The target is a DUF7878 domain-containing protein.

Target sequence: MLLTYDALDLTEVRGRAPVDVLAGVDAGFRVVDGDRVVYEDPSFPVVELAWSLLRWLDQPDRGDFVFDSMSFEEPGALTVRRQGAGWVFGSVFVPDVASDPVSWGEVERSVRAFTRRVTADLTAVGLDATDALRYPPAR

Starting binder sequence: GLTKEEAERIIAEVKANNSLEELVFAFYFYAEVGGEQAKLVLAALRERIEEVKKMRREAGERQ

Folding the sequences together gives this model.
């Protein structure tokens, strides 16, 4: 699975605080299974998604992922759901399209590759990725 | 969970709040609370966050 995006759009970023990065950074986003696009959105909150996915990976149980974003009226713009022995990427906005099932190892690799790219791209434009991806601050 | 009265009070406070930081913190806080009343609070938070982002954008444009 490939979680990928086009260049970061910073036009809504009005400050350098973690909240400004979480709420203000968008990009054209795609979920790709081999050569097939499972989901795409020209303006997607990729930093908020990276934050949500990292918190999901830190959970002790492997529950389903349902993206609950401040940018969408309904949860599920991205979902990663168990199906049999595998995991399926999908979106509530495109209910008839889903990835082939992949292993948990592939899920984790795909998510970590995506979050590493978000980190690198934020750093390249001078924003603090570490603080944004830990917002609200850990206790 | 939240009572209906608690949710109504929080929603009224949300609609008057201009702090993006406070609103975003509240969103993730109530997302973890869960339940029907928290869903109403989250809907109000989504709407208010968008309003505040628009106000900040418009304030920057007047410079």
């Amino acid at each position: 699975m490939l979680l990928t995006y086009d260049a970061l759009d910073l036009t809504e970023v009005r400050g350098r605080a973690p909240v400004d990065v979480l709420a203000g950074v968008d990009a054209g986003f795609r979920v790709v299974d081999g050569d097939r696009v499972v989901y795409e959105d020209p303006s997607f909150p990729v930093v908020e998604l990276a934050w949500s996915l990292l918190r999901w990976l830190d959970q002790p149980d492997r529950g389903d992922f349902v993206f609950d974003s401040m940018s969408f009226e309904e949860p599920g713009a991205l979902t990663v759901r168990r199906q049999g022995a595998g995991w399926v990427f999908g979106s509530v906005f495109v209910p008839d399209v889903a990835s082939d099932p992949v292993s948990w190892g592939e899920v984790e690799r795909s998510v970590r590759a995506f979050t590493r790219r978000v980190t690198a791209d934020l750093t390249a434009v001078g924003l603090d990725a570490t603080d944004a991806l830990r917002y609200p601050p850990a206790r | 969970g939240l009572t209906k009265e608690e949710a109504e009070r929080i929603i009224a406070e949300v609609k008057a709040n201009n702090s993006l930081e406070e609103l975003v913190f509240a969103f993730y806080f109530y997302a973890e609370v869960g339940g029907e009343q928290a869903k109403l609070v989250l809907a109000a938070l989504r709407e208010r966050i968008e309003e505040v982002k628009k106000m900040r954008r418009e304030a920057g444009e007047r410079q």

All structures and binding outcomes here come from computation, and none has been measured.

Round 1 introduces I49L+K53P, which comes out behind in the prediction. In the starting binder, I49 rests against target M70, and K53 hydrogen-bonds to the backbone of target A23. The variant cannot be placed reliably on the target. Proline may disrupt the binder's third helix, although the two changes are not tested separately.

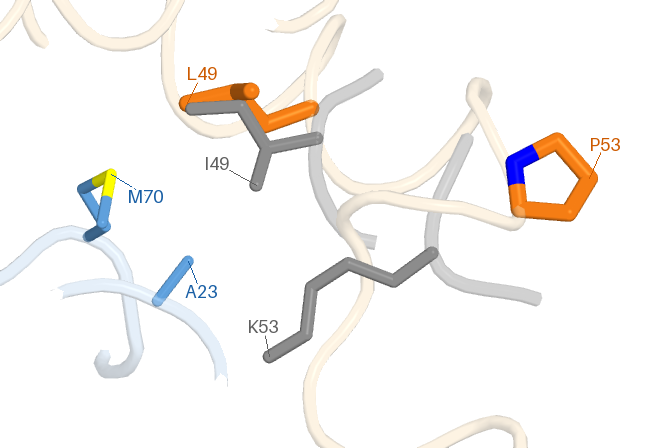
I49L+K53P beside target A23 and M70, with old side chains in gray, new ones in orange and target residues in blue. Here and below, any dashes link polar atoms that lie close in one sampled model; some don't hold up in repeat predictions, and the text doesn't count them.

Round 2 tries Y28W+A31G+R46Q, and predicted affinity holds about level. W28 keeps the tyrosine's contact with target W51 and reaches P136, but gives up E48 and M70. Q46 still hydrogen-bonds to the target backbone at S69 and F72, while losing the salt bridge to D68. G31 makes no lasting contact. Gains and losses may cancel, and the parent sequence stays.

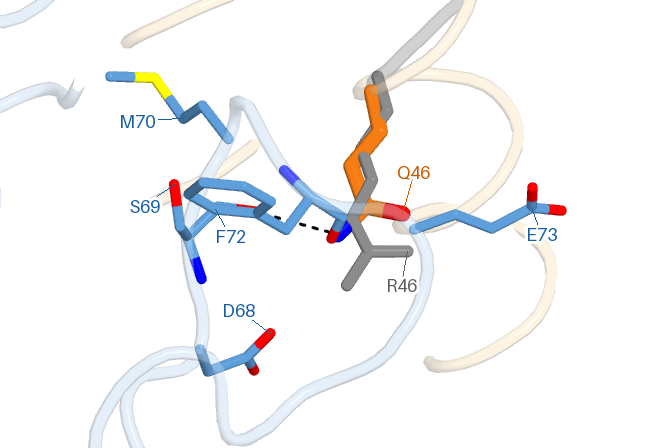
R46Q beside target D68, S69, M70, F72 and E73.

In round 3, F27T+A31Y+E32Y is predicted to destabilize the complex severely. The changes remove a ring lying against target S69 and M70, add bulk near target D68, and eliminate the salt bridge to target R55. No dependable binding arrangement emerges, so the cause remains open.

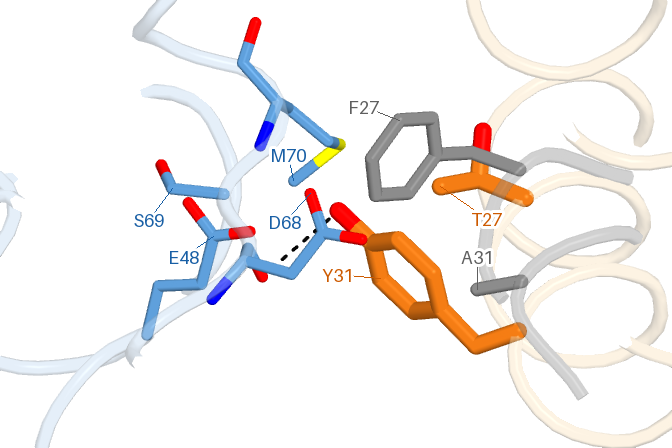
A31Y and F27T beside target E48, D68, S69 and M70.

Round 4 makes the single change Y28V, and predicted affinity rises. The tyrosine hydrogen-bonds to target E48 and lies against E48, W51 and M70. Valine keeps W51 and meets Y135 and P136 instead. A compact nonpolar side chain may sit more comfortably among these rings, and the hydrogen bond appears dispensable. Y28V enters the parent sequence.

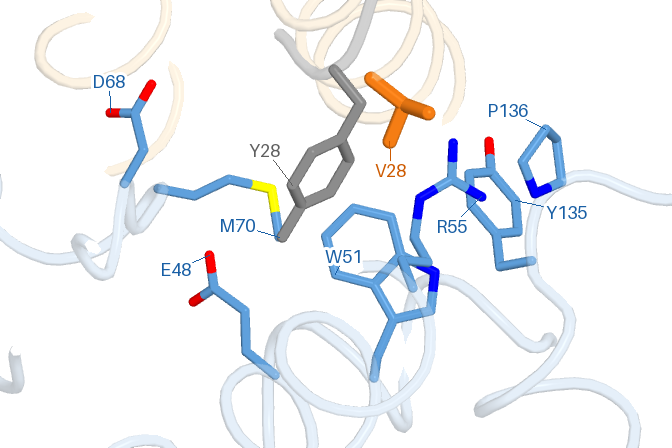
Y28V beside target E48, W51, R55, D68, M70, Y135 and P136.

With R46K+G60E, round 5 comes out far ahead in the prediction. K46 preserves the arginine's salt bridge to target D68 and its hydrogen bonds to the backbone of S69 and F72, and adds one to the backbone of E73. Lysine's compact charged tip may suit this loop's carbonyl oxygens. Meanwhile, E60 forms a salt bridge with target R14, which glycine only grazes. Either change could supply the gain, and both are kept.

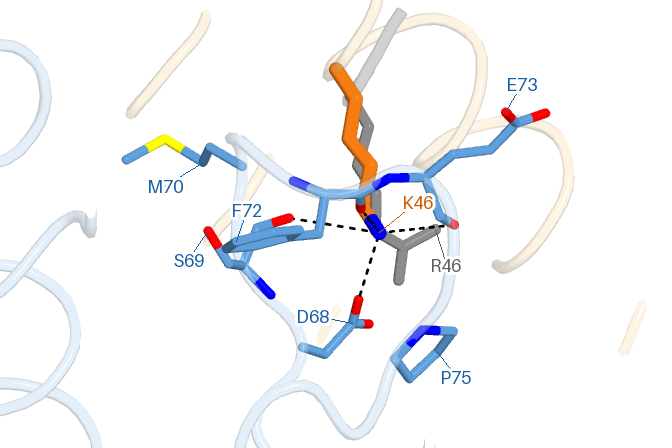
R46K beside target D68, S69, M70, F72, E73 and P75.

Round 6 tests K46A+R56D, which is expected to hurt badly. A46 still touches target M70 but loses all of the lysine's polar contacts. D56 loses the arginine's salt bridge to target D20, an acidic partner it would tend to repel. Both positive charges disappear together, so the cost of each is unknown.

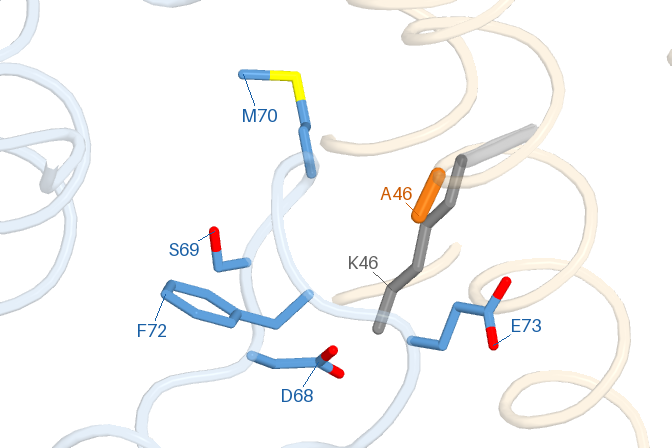
K46A beside target D68, S69, M70, F72 and E73.

Round 7 brings E21M+F27V+E60K, and predicted affinity falls steeply. In the parent sequence, E21 touches target V19, F27 covers target D68 and M70, and E60 pairs with target R14. The variant has no trustworthy placement. A smaller side chain at 27 and a positive charge facing R14 are both plausible causes.

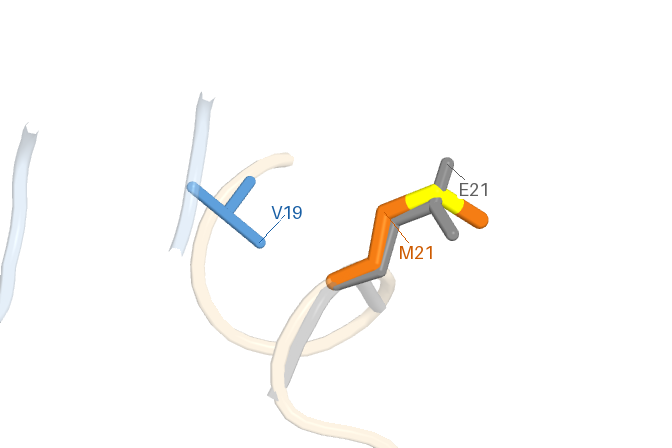
E21M beside target V19, with the variant laid onto the earlier design's pose.

In round 8, N17S+A31Q+A43K is predicted to stabilize the complex. None of the old side chains holds a persistent contact with the target, and neither does S17. Q31, however, hydrogen-bonds to the backbone of target D68, and K43 forms a salt bridge with target E73. These longer polar side chains probably help by reaching partners that alanine cannot. All three changes join the parent sequence.

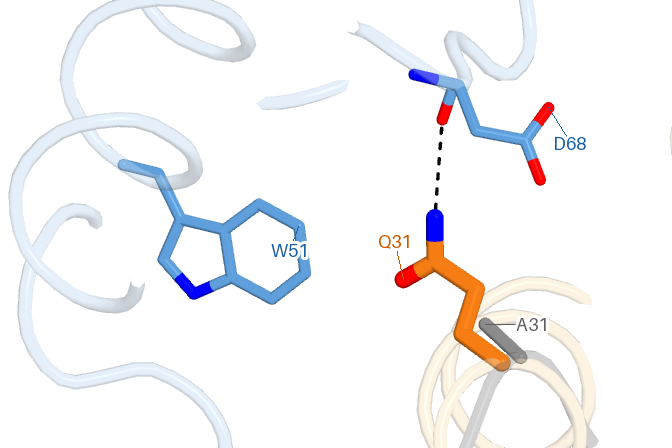
A31Q beside target W51 and D68.

Round 9 examines F25Y+V33F, which roughly ties in the prediction. Y25 reproduces the phenylalanine's backbone hydrogen bond with target Y135 and its contact with P136. Binder position 33 does not engage the target with either side chain. Neither change is adopted.

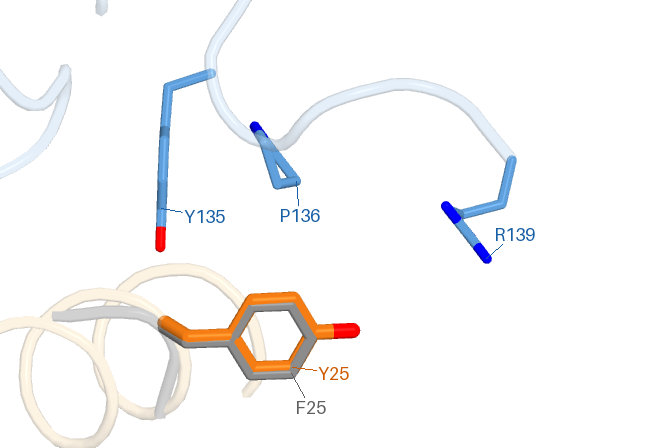
F25Y beside target Y135, P136 and R139.

The pair in round 10, F25I+R57K, is inferior by the score. K57 behaves like the arginine, pairing with target E12 while lying against the similarly charged R14. I25 touches target Y135 but loses the backbone hydrogen bond and the contact with P136. Binder E21 and V28 also slip away from target V19 and Y135, respectively. Losing the ring at 25 is therefore the likelier explanation.

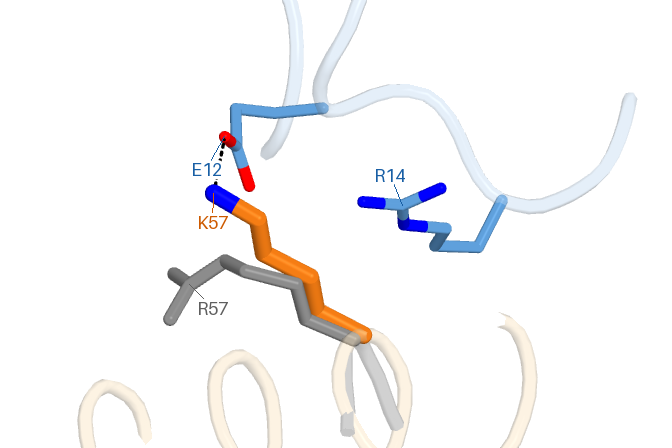
R57K beside target E12 and R14.

Round 11 takes F25Y alone, and predicted affinity is essentially unchanged. The contacts with target Y135 and P136 persist, and the added hydroxyl finds no steady partner. Either ring seems to serve, and the parent sequence retains F25.

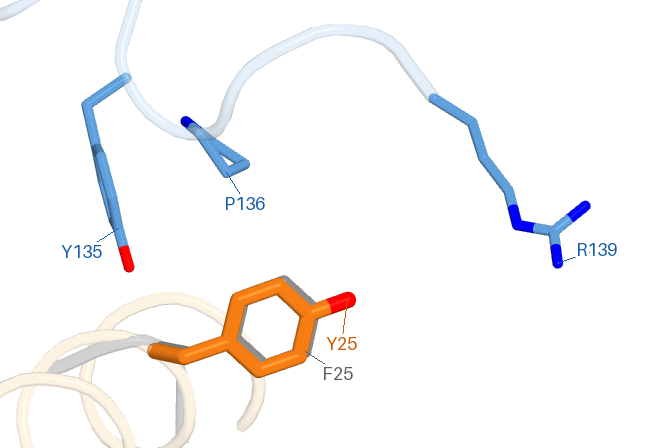
F25Y beside target Y135, P136 and R139.

Round 12 combines L42V+K46V and comes out behind in the prediction. Binder position 42 only brushes target D68 before and after. V46 touches target M70 and E73, but cannot supply the lysine's salt bridge or backbone hydrogen bonds. As with alanine, nonpolar contact appears to be a poor substitute here.

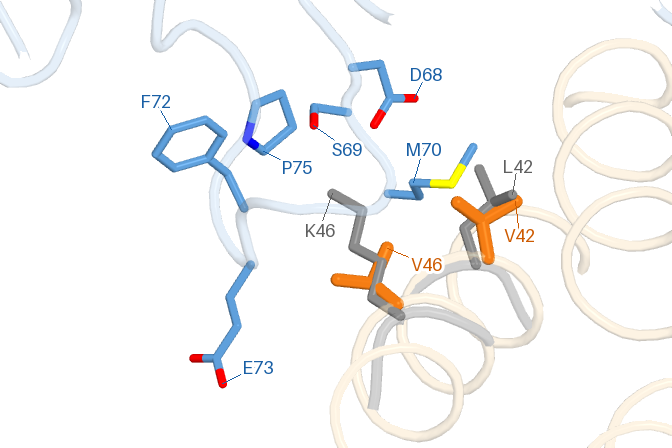
K46V and L42V beside target D68, S69, M70, F72, E73 and P75.

In round 13, F27S is predicted to destabilize the complex greatly. Phenylalanine spans target D68, S69 and M70, whereas serine reaches only M70. Binder F25 also loses its backbone hydrogen bond with target Y135. The broad ring probably helps seat the binder's whole second helix.

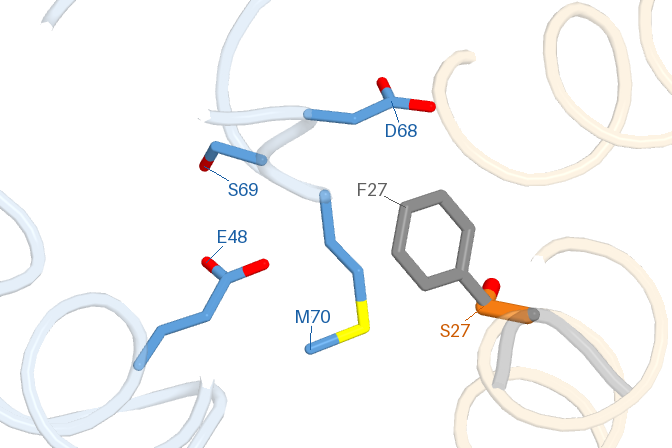
F27S beside target E48, D68, S69 and M70.

Round 14 applies K46R+E60G, restoring both starting residues, and predicted affinity falls. R46 keeps the salt bridge to target D68 but misses the backbone of E73, while G60 gives up the salt bridge to target R14. This supports the pair from round 5, still without separating their contributions.

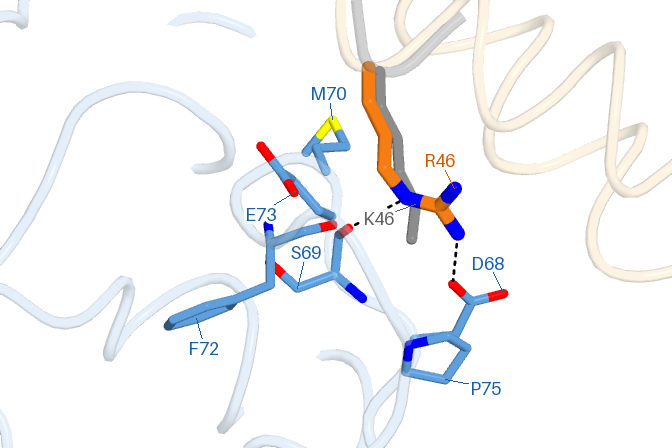
K46R beside target D68, S69, M70, F72, E73 and P75.

Round 15 isolates F27V, which is expected to hurt. Valine holds on to target M70 but not D68 or S69, and binder K46 loses its hydrogen bond to the backbone of target E73. The penalty is milder than with serine, suggesting that a nonpolar side chain replaces part of the ring's contribution.

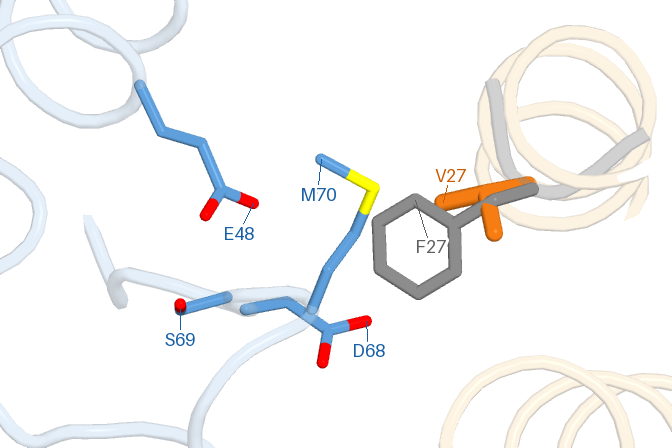
F27V beside target E48, D68, S69 and M70.

In round 16, F27Y comes out behind in the prediction. Tyrosine stays against target M70 and hydrogen-bonds to both the side chain and backbone of D68, but lacks phenylalanine's close fit against D68 and S69. The hydroxyl may shift the ring or be costly to strip of water. Additional hydrogen bonds do not guarantee a better predicted interface.

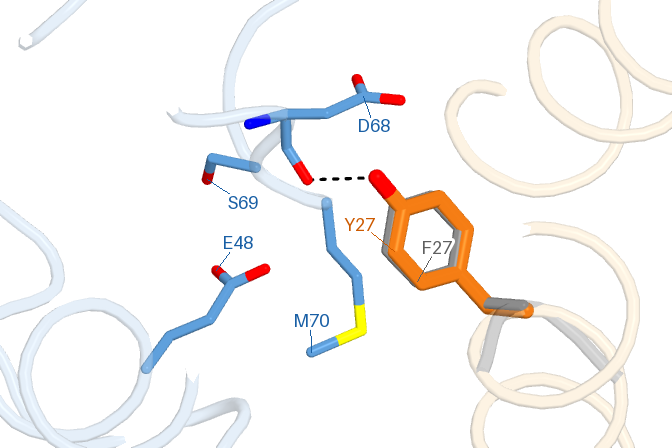
F27Y beside target E48, D68, S69 and M70.

The best design is the parent sequence established in round 8, carrying N17S+Y28V+A31Q+A43K+R46K+G60E. It comes out far ahead of the starting binder in the prediction, with a confidently modelled interface.

Final binder sequence: GLTKEEAERIIAEVKASNSLEELVFAFVFYQEVGGEQAKLVLKALKERIEEVKKMRREAEERQ

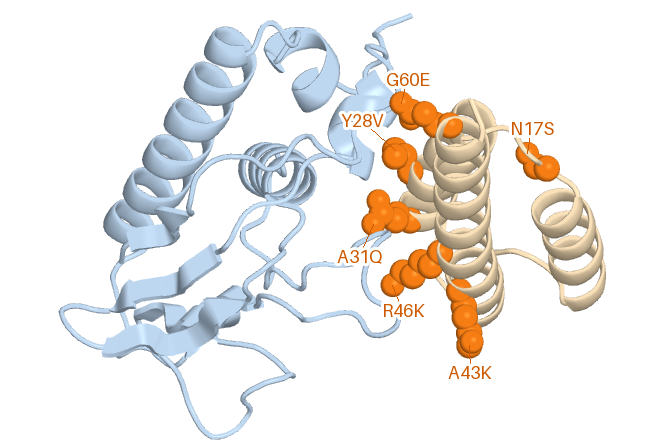
The whole final complex, with the target in pale blue, the binder in pale orange and side chains that differ from the start as orange spheres.

For this target, the predictions favor a nonpolar face on the binder's second helix. Position 27 prefers phenylalanine, lying across target D68, S69 and M70. Position 28 does better with valine than tyrosine beside target W51 and Y135, and position 25 accepts phenylalanine or tyrosine against target P136. Binder L20, V24 and I49 complete the nonpolar contacts around target V19 and M70, though their individual importance is untested.

Around this face, the predictions favor polar side chains matched to their partners. Binder K46 engages target D68 and the neighboring loop backbone, Q31 reaches the backbone of D68, K43 pairs with target E73, and E60 pairs with target R14. The evidence for each comes from combined changes. The design also retains salt bridges from binder E32, R56 and R57 to target R55, D20 and E12, respectively.

The predictions most directly argue against serine, valine or tyrosine at binder position 27. Less certainly, they discourage small nonpolar residues at 46, isoleucine at 25, proline at 53 and charge reversals at 56 or 60.